Researcher: The target is a ribosomal-protein-alanine N-acetyltransferase from Bacteroidota.

Target sequence: MNLPPYDKFPEIDSETIILREIQDDDIKDVVEISFYDAMPALTVENAKEMQDRINLDYQNGSSIHWGIANKQTNQIMGTLGYYRGFDHGIGELGCVLKSEFYGKGFMTTAMKLAAEFGINYMVLQK

Starting nanobody, numbered sequentially along the chain: QVQLQESGGGLVQAGGSLRLSCAASGSTSGIESMGWYRQAPGKQREFVAISHRGELYYAGSVKGRFTISRDNAKNTVYLQMNSLEPEDTAVYYCNVVRRYFMYWGQGTQVTVSA

Here is the predicted structure of the unmutated complex.
């Protein structure tokens, strides 16, 4: 398996979206979709703390999380990632969109891209 | 997939009360957090109250006036809103976290008139 962290954070794109690293400038725009250990963010500060924990998990090789961004505007529409390590070659995907982006195929596209990355690059069993 | 259905919103005079309900249906096993956020016109969505694994959290502005409760057998969360103020006027959104997914309801309007 080829597990996180990587030398460069892997960006993945399609026609309509790009899966990219969540930046500090994004935090205020992702509060409503930020959660950690099934607890949603209560404040902007809390969302930042959650992102810091997620970044640490990435550096420890136990997760990788992307922002789901509009390819043209770079606006974050959601987040997606592998959350609970990769024991036995198994990755578990999670995904959330801002409610204004529901029903447009973005979640399906994002999950397909991340699953392909997991199988082809990370060499997950499933 | 989890589907969320909010109810209980409406128009009320200042000092009044409302009770919001949100029922989760579909793939509901593993729901760990249920709660409420709100968004007033021209403002960002803000946390109101959350039940996470039996722990209750309230925004400072609603503490003592609002009470969150949860019926786990029905996968339903309630928000009892007492002593309502015009500043409580907002669309109230149900929020559910199940494992690695987060779901939002469509929202229910609460309007508190002076």
């Amino acid at each position: 398996m080829n597990l996180p962290p990587y030398d460069k954070f892997p960006e993945i794109d399609s026609e309509t979206i790009i899966l990219r690293e969540i930046q500090d400038d994004d935090i205020k725009d992702v509060v409503e979709i930020s959660f950690y250990d099934a607890m949603p963010a209560l404040t902007v500060e809390n969302a930042k703390e959650m992102q810091d924990r997620i970044n640490l998990d990435y550096q420890n090789g136990s997760s990788i999380h992307w922002g789901i961004a509009n390819k043209q505007t770079n606006q974050i529409m959601g987040t997606l990632g592998y959350y609970r390590g990769f024991d036995h070659g198994i990755g578990e995907l999670g995904c959330v969109l801002k409610s204004e982006f529901y029903g447009k195929g973005f979640m399906t596209t994002a999950m397909k891209l991340a699953a392909e990355f997991g199988i082809n690059y990370m060499v997950l069993q499933k | 997939q989890v589907q969320l259905q909010e109810s209980g919103g409406g128009l009320v005079q200042a000092g009044g009360s409302l009770r919001l309900s949100c029922a989760a249906s579909g793939s509901t096993s593993g729901i760990e957090s249920m709660g409420w956020y709100r968004q007033a016109p021209g403002k960002q969505r803000e946390f109101v109250a959350i039940s996470h694994r039996g722990e209750l959290y309230y925004a400072g502005s609603v503490k003592g006036r609002f009470t969150i409760s949860r019926d786990n057998a029905k996968n339903t969360v309630y928000l009892q809103m007492n002593s309502l103020e015009p500043e409580d006027t907002a669309v109230y959104y149900c929020n559910v976290v199940r494992r690695y997914f987060m779901y939002w309801g469509q929202g229910t309007q609460v309007t508190v008139s002076a």

Modeller: All structures and outcomes here are computed predictions, not measurements.

Researcher: What binding outcome is expected for H52R+M102Q relative to the starting design?

Modeller: Likely much impaired. The binder's His52, in CDR2, hydrogen-bonds to the backbone of target Asp37 and lies against Met39. Its Met102, in CDR3, nestles among target Ile33, Phe35, Pro40 and Val96. The variant has no reliable pose. A polar glutamine plausibly suits that greasy patch poorly, but the arginine could also be responsible.

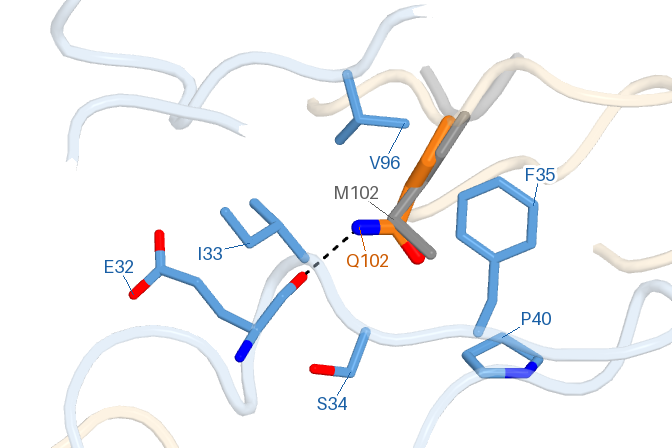
M102Q near target Ile33, Phe35, Pro40 and Val96, with the old side chain gray, the new one orange and target residues blue. Only one of the repeated predictions is pictured each time, with dashes for its possible hydrogen bonds; a bond that most other predictions lack is treated as absent in the text.

Researcher: Does binding get worse or better with N95K+Y100W?

Modeller: Much worse, most likely. In CDR3, Asn95 only grazes target Pro40, while Tyr100 packs against target Tyr83, Arg84 and Glu92, hydrogen-bonding to the last two and, backbone to backbone, to Cys95. No convincing complex emerges. Both replacements are larger, so crowding is possible at either position.

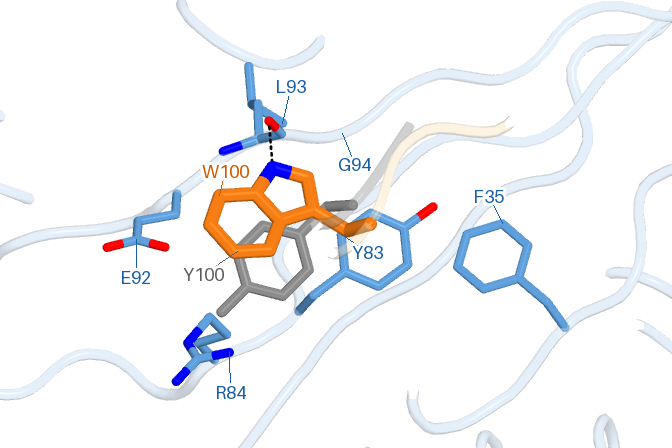
Y100W beside target Tyr83, Arg84 and Glu92.

Researcher: What would you anticipate from H52Y+F101W?

Modeller: A predicted improvement. Tyr52 keeps the hydrogen bond to target Asp37 and the contact with Met39, and adds Ala38. In CDR3, Trp101 retains phenylalanine's packing on target Gly94, Cys95 and Met111, reaches Met107 and hydrogen-bonds to the Leu93 backbone. Tryptophan has a ring NH to donate, which phenylalanine lacks. Either mutation may contribute, and both carry forward into the running best.

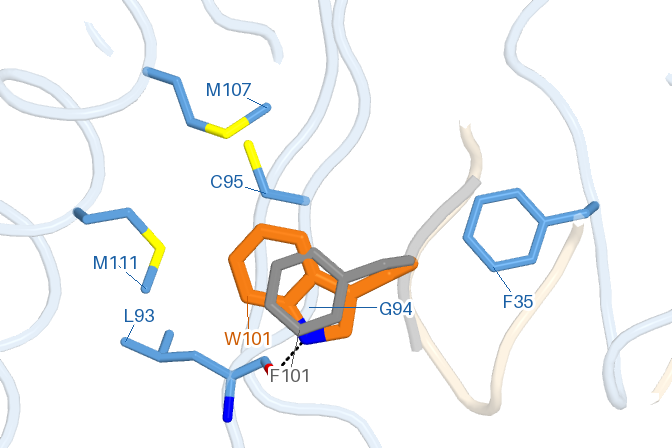
F101W among target Leu93, Gly94, Cys95, Met107 and Met111.

Researcher: Does E32D+S33N bind less or more avidly than the running best?

Modeller: Less avidly, by prediction. In CDR1, Asp32 rests on target Ala38 as the glutamate does. Ser33 only brushes target Ala38 and Pro40, whereas Asn33 presses on Pro40, and the binder's Val97 loses its own contact with that proline. The asparagine may displace a better hydrophobic partner, though the shorter acid could also matter.

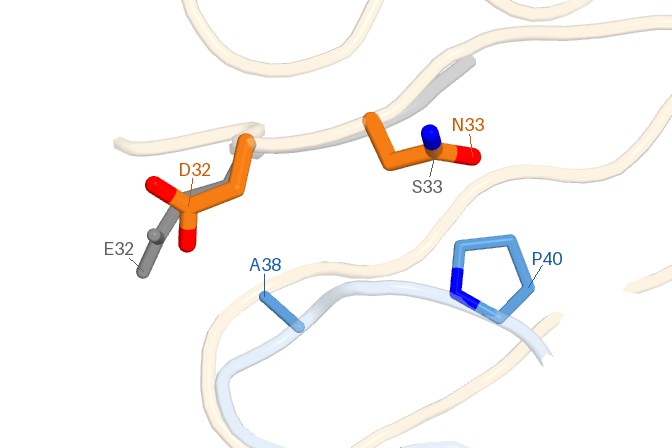
S33N and E32D next to target Ala38 and Pro40.

Researcher: Would Y57F+Y103V strengthen the binder's grip?

Modeller: No, the modelled grip weakens. Position 57 in CDR2 packs on target Met39 with or without its hydroxyl, and position 103 in CDR3 hardly meets target Tyr102 either way. The visible loss is elsewhere: the binder's Tyr100 gives up its backbone hydrogen bond with target Cys95. That suggests a shift in CDR3, which the direct contacts don't explain.

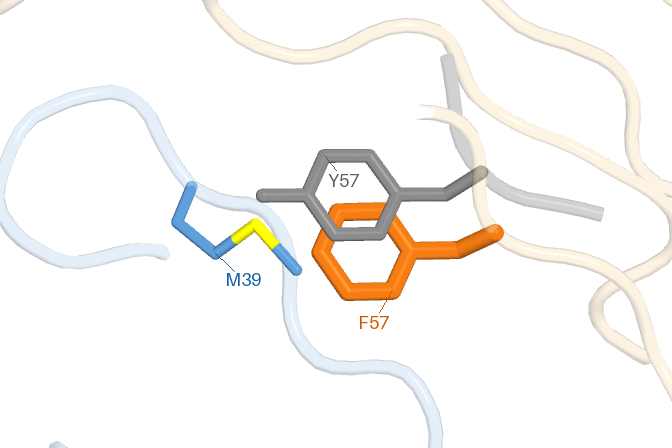
Y57F against target Met39.

Researcher: Is Y52R+M102L an upgrade over the running best?

Modeller: No, it's predicted to be a large downgrade, with no dependable pose. Arginine replaces the ring lying on target Ala38 and Met39. Leucine remains hydrophobic, but its branched shape may fit between target Ile33, Phe35 and Val96 less well than flexible methionine. Both variants with Arg52 also change position 102, so the effects can't be separated.

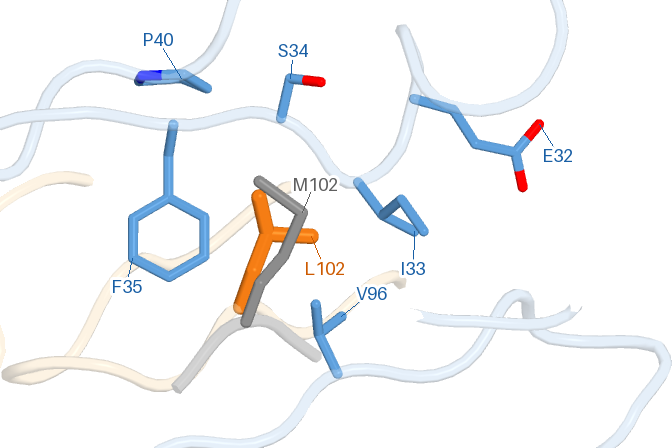
M102L near target Ile33, Phe35, Pro40 and Val96.

Researcher: What is the expected outcome of E32H+Y100V?

Modeller: Likely impaired. His32 still sits on target Ala38. Val100 keeps the packing on target Tyr83, Arg84 and Glu92 and adds Gly94, but loses the backbone hydrogen bond with Cys95. The binder's Arg53 also loses its hydrogen bond to target Asp37, while its Ile50 picks up Leu42. The extra packing apparently fails to repay the lost bonds.

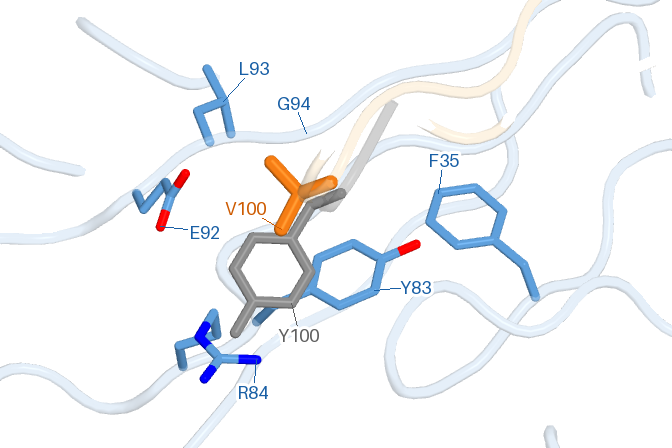
Y100V beside target Tyr83, Arg84, Glu92 and Gly94.

Researcher: Is binding worse or better with I50Q+Y103R?

Modeller: Worse, most likely. In CDR2, Ile50 touches target Met39 and Pro40, and glutamine keeps only Pro40. Arg103 gains packing on target Tyr102, but the binder's Arg99 loses its salt bridge with target Glu92, and Tyr100 loses both Glu92 and the Cys95 backbone bond. The binder's Glu32 also nears the like-charged target Asp37. Either mutation could be shifting the fit.

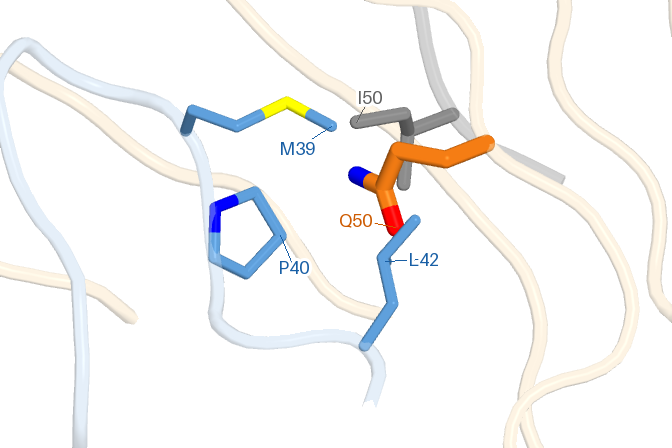
I50Q near target Met39, Pro40 and Leu42.

Researcher: What outcome do you anticipate for V97I+Y100N?

Modeller: An improvement, in the prediction. Ile97 brings one more carbon to the same CDR3 contacts, target Phe35, Ala38 and Pro40. In the running best, Tyr100 packs on target Arg84 and Glu92 but no longer hydrogen-bonds to them. Asn100 bonds to both while keeping Tyr83 and the Cys95 backbone bond, and an amide suits that charged pair because it both donates and accepts.

Elsewhere, the binder's Arg45 gains a hydrogen bond to target Ser99 and Trp104 packs on target Tyr102. Trp101 trades target Met107 for Leu93 packing, and Met102 lets go of Pro40. Both mutations carry forward, with the credit undivided.

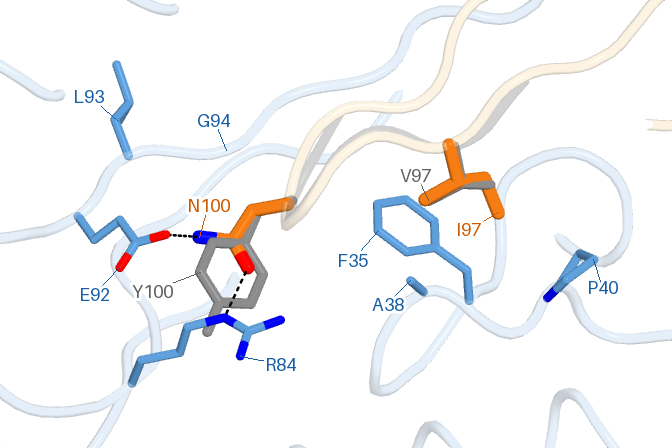
Y100N and V97I with target Arg84, Glu92, Phe35, Ala38 and Pro40.

Researcher: Does I97L+Y103N bind less or more avidly?

Modeller: Far less avidly, as modelled. Leu97 touches the same target residues as isoleucine, and Asn103 stays at the fringe of target Tyr102. However, the binder's Trp101 loses both its hydrogen bond and its packing with target Leu93. Altered branching at 97 or the missing ring at 103 may change how CDR3 presents the tryptophan.

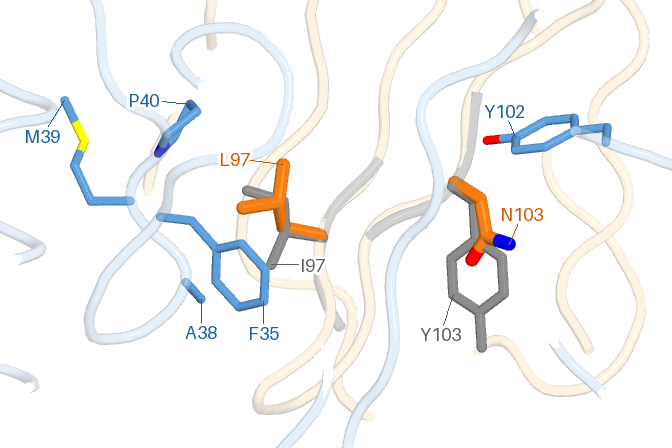
I97L and Y103N near target Phe35, Ala38, Pro40 and Tyr102.

Researcher: Would M102H+Y103M tighten the grip?

Modeller: No, it's expected to loosen greatly. His102 still meets target Ile33, Phe35 and Val96, and Met103 only skims target Tyr102. Yet the binder's Asn100 loses its backbone bond with target Cys95, and Trp101 loses its hold on Leu93. A rigid, polar ring in methionine's place could push the loop off that strand. Every variant changing Tyr103 also loses a CDR3 bond to the strand, so that ring may support the loop.

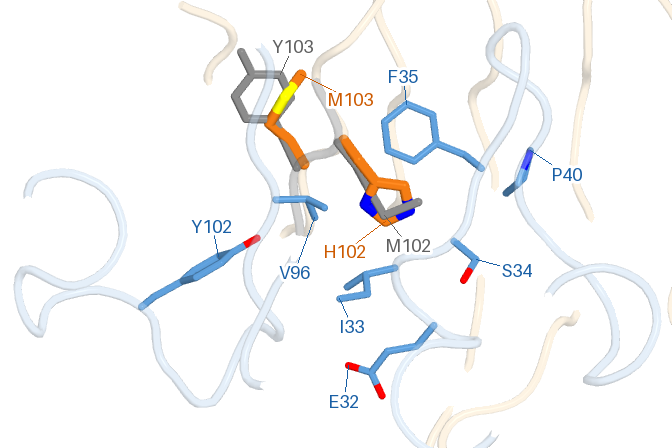
M102H and Y103M near target Ile33, Phe35, Val96 and Tyr102.

Researcher: Is S33A an upgrade?

Modeller: No, it's a large predicted downgrade. Serine and alanine both make only glancing contact with target Ala38 and Pro40, so the contacts don't explain it. The hydroxyl might help organise the binder's own loops, but that is conjecture.

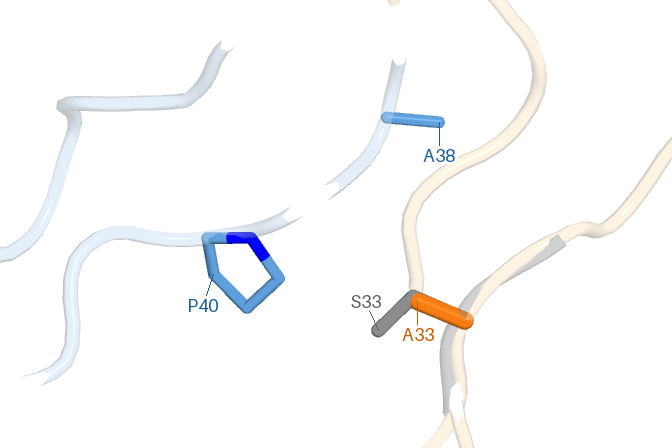
S33A next to target Ala38 and Pro40.

Researcher: How is Y52H+W101F expected to compare with the running best?

Modeller: Likely much impaired. This restores both starting residues. His52 matches tyrosine's contacts with target Asp37, Ala38 and Met39. Phe101 keeps the packing on target Leu93, Gly94, Cys95 and Met111 but lacks the hydrogen bond to the Leu93 backbone. That bond is the likeliest explanation, although the histidine isn't ruled out.

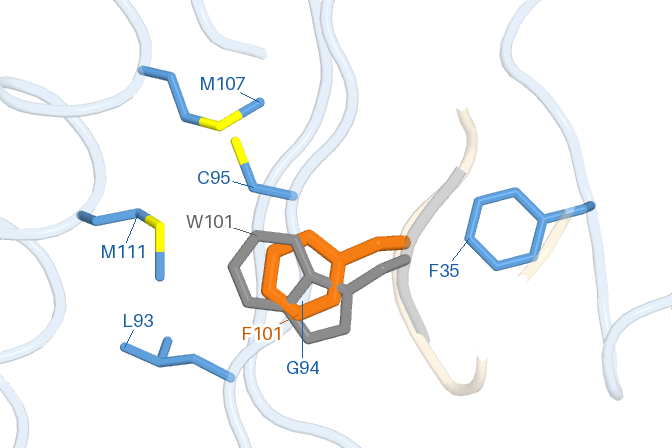
W101F among target Leu93, Gly94, Cys95 and Met111.

Researcher: Does binding get worse or better with S33L+R53N?

Modeller: Much worse, most likely, and no trustworthy pose is found. Arg53 in CDR2 holds target Asp37 through a salt bridge and a hydrogen bond to its backbone, and short, neutral asparagine cannot supply the charge. Leucine also adds bulk near target Ala38 and Pro40, at a position where even alanine fares badly. Either could be enough.

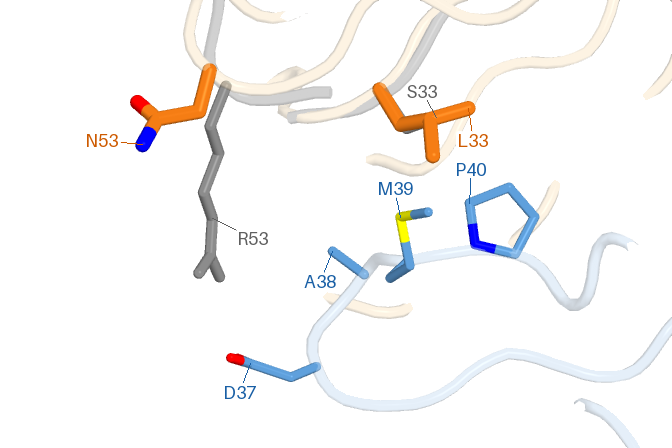
S33L and R53N, laid onto the earlier design's pose, near target Asp37, Ala38, Met39 and Pro40.

Researcher: What would you anticipate from I50S?

Modeller: A predicted improvement. Serine gives up isoleucine's packing on target Met39 and only brushes Pro40. The binder's framework contacts change, however: Trp104 gains a hydrogen bond to the backbone of target Leu97, and Tyr37 exchanges its bond to target Ala41 for packing on target Glu32. A small side chain may let the nanobody settle differently, which the longer glutamine would not allow. Ser50 carries forward.

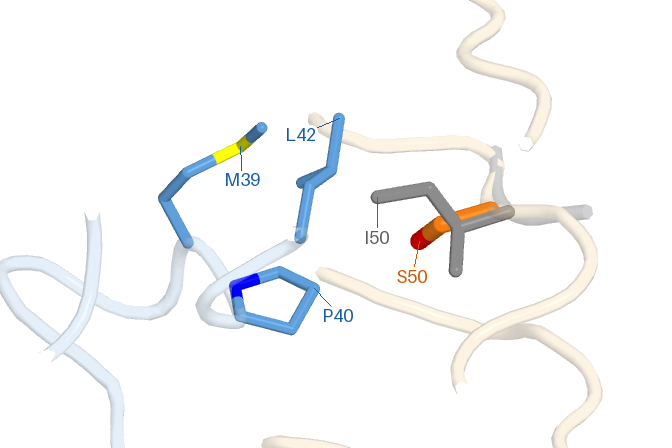
I50S near target Met39, Pro40 and Leu42.

Researcher: Does R99W+W101F bind less or more avidly than the running best?

Modeller: Far less avidly, by prediction. Arg99 in CDR3 forms a salt bridge with target Glu92, despite lying against the like-charged Arg84. Trp99 loses that bridge and only grazes the target, while Phe101 loses both the bond and the packing with target Leu93. The binder's Asn100 and Met102 lose their backbone bonds with target Cys95, and Asn100 its bond to Glu92. CDR3 seems to loosen along the strand, and Tyr37 regaining target Ala41 doesn't compensate.

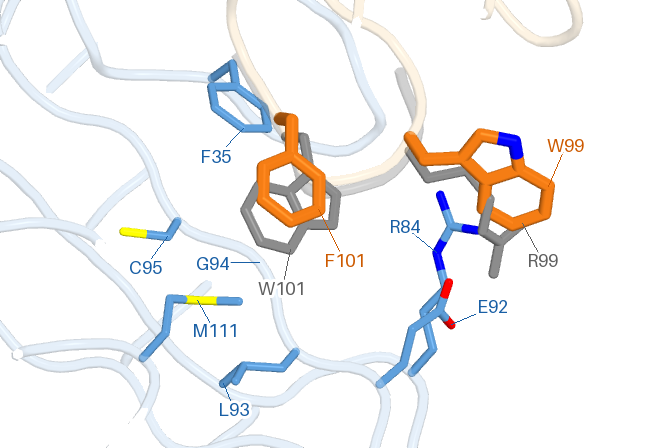
W101F and R99W with target Arg84, Glu92, Leu93, Cys95 and Met111.

Researcher: Which design is best overall?

Modeller: The one carrying I50S+H52Y+V97I+Y100N+F101W. It is predicted to bind far better than the start, with a confidently modelled interface.

Final sequence: QVQLQESGGGLVQAGGSLRLSCAASGSTSGIESMGWYRQAPGKQREFVASSYRGELYYAGSVKGRFTISRDNAKNTVYLQMNSLEPEDTAVYYCNVIRRNWMYWGQGTQVTVSA

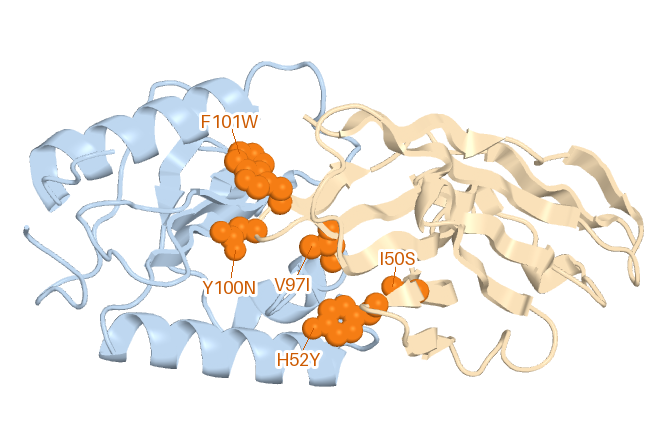
The final complex, with the target pale blue, the binder pale orange and side chains that differ from the start as orange spheres.

Researcher: What does this target want from a binder?

Modeller: The predictions favor a CDR3 held against the target's Leu93 to Val96 strand, with backbone bonds to Cys95. That means tryptophan at binder position 101 to bond with Leu93, a compact amide at 100 for target Arg84 and Glu92, and arginine at 99 for Glu92. Hydrophobic Ile97 and Met102 cover the patch around target Phe35.

On the target's Asp37 to Leu42 loop, they favor aromatic rings at binder positions 52 and 57, a positive charge at 53 and a small residue at 50, with framework Phe47 on Leu42. Framework Tyr37, Arg45 and Trp104 extend the interface to target Glu32, Leu97, Ser99 and Tyr102.

They disfavor arginine at 52, replacing the binder's Met102, and changes that cost the bonds to target Leu93 or Cys95. The binder's Ser33 and Tyr103 also look worth keeping despite hardly touching the target. Only the effects of S33A and I50S are isolated, so the other preferences are inferences from paired mutations and modelled contacts.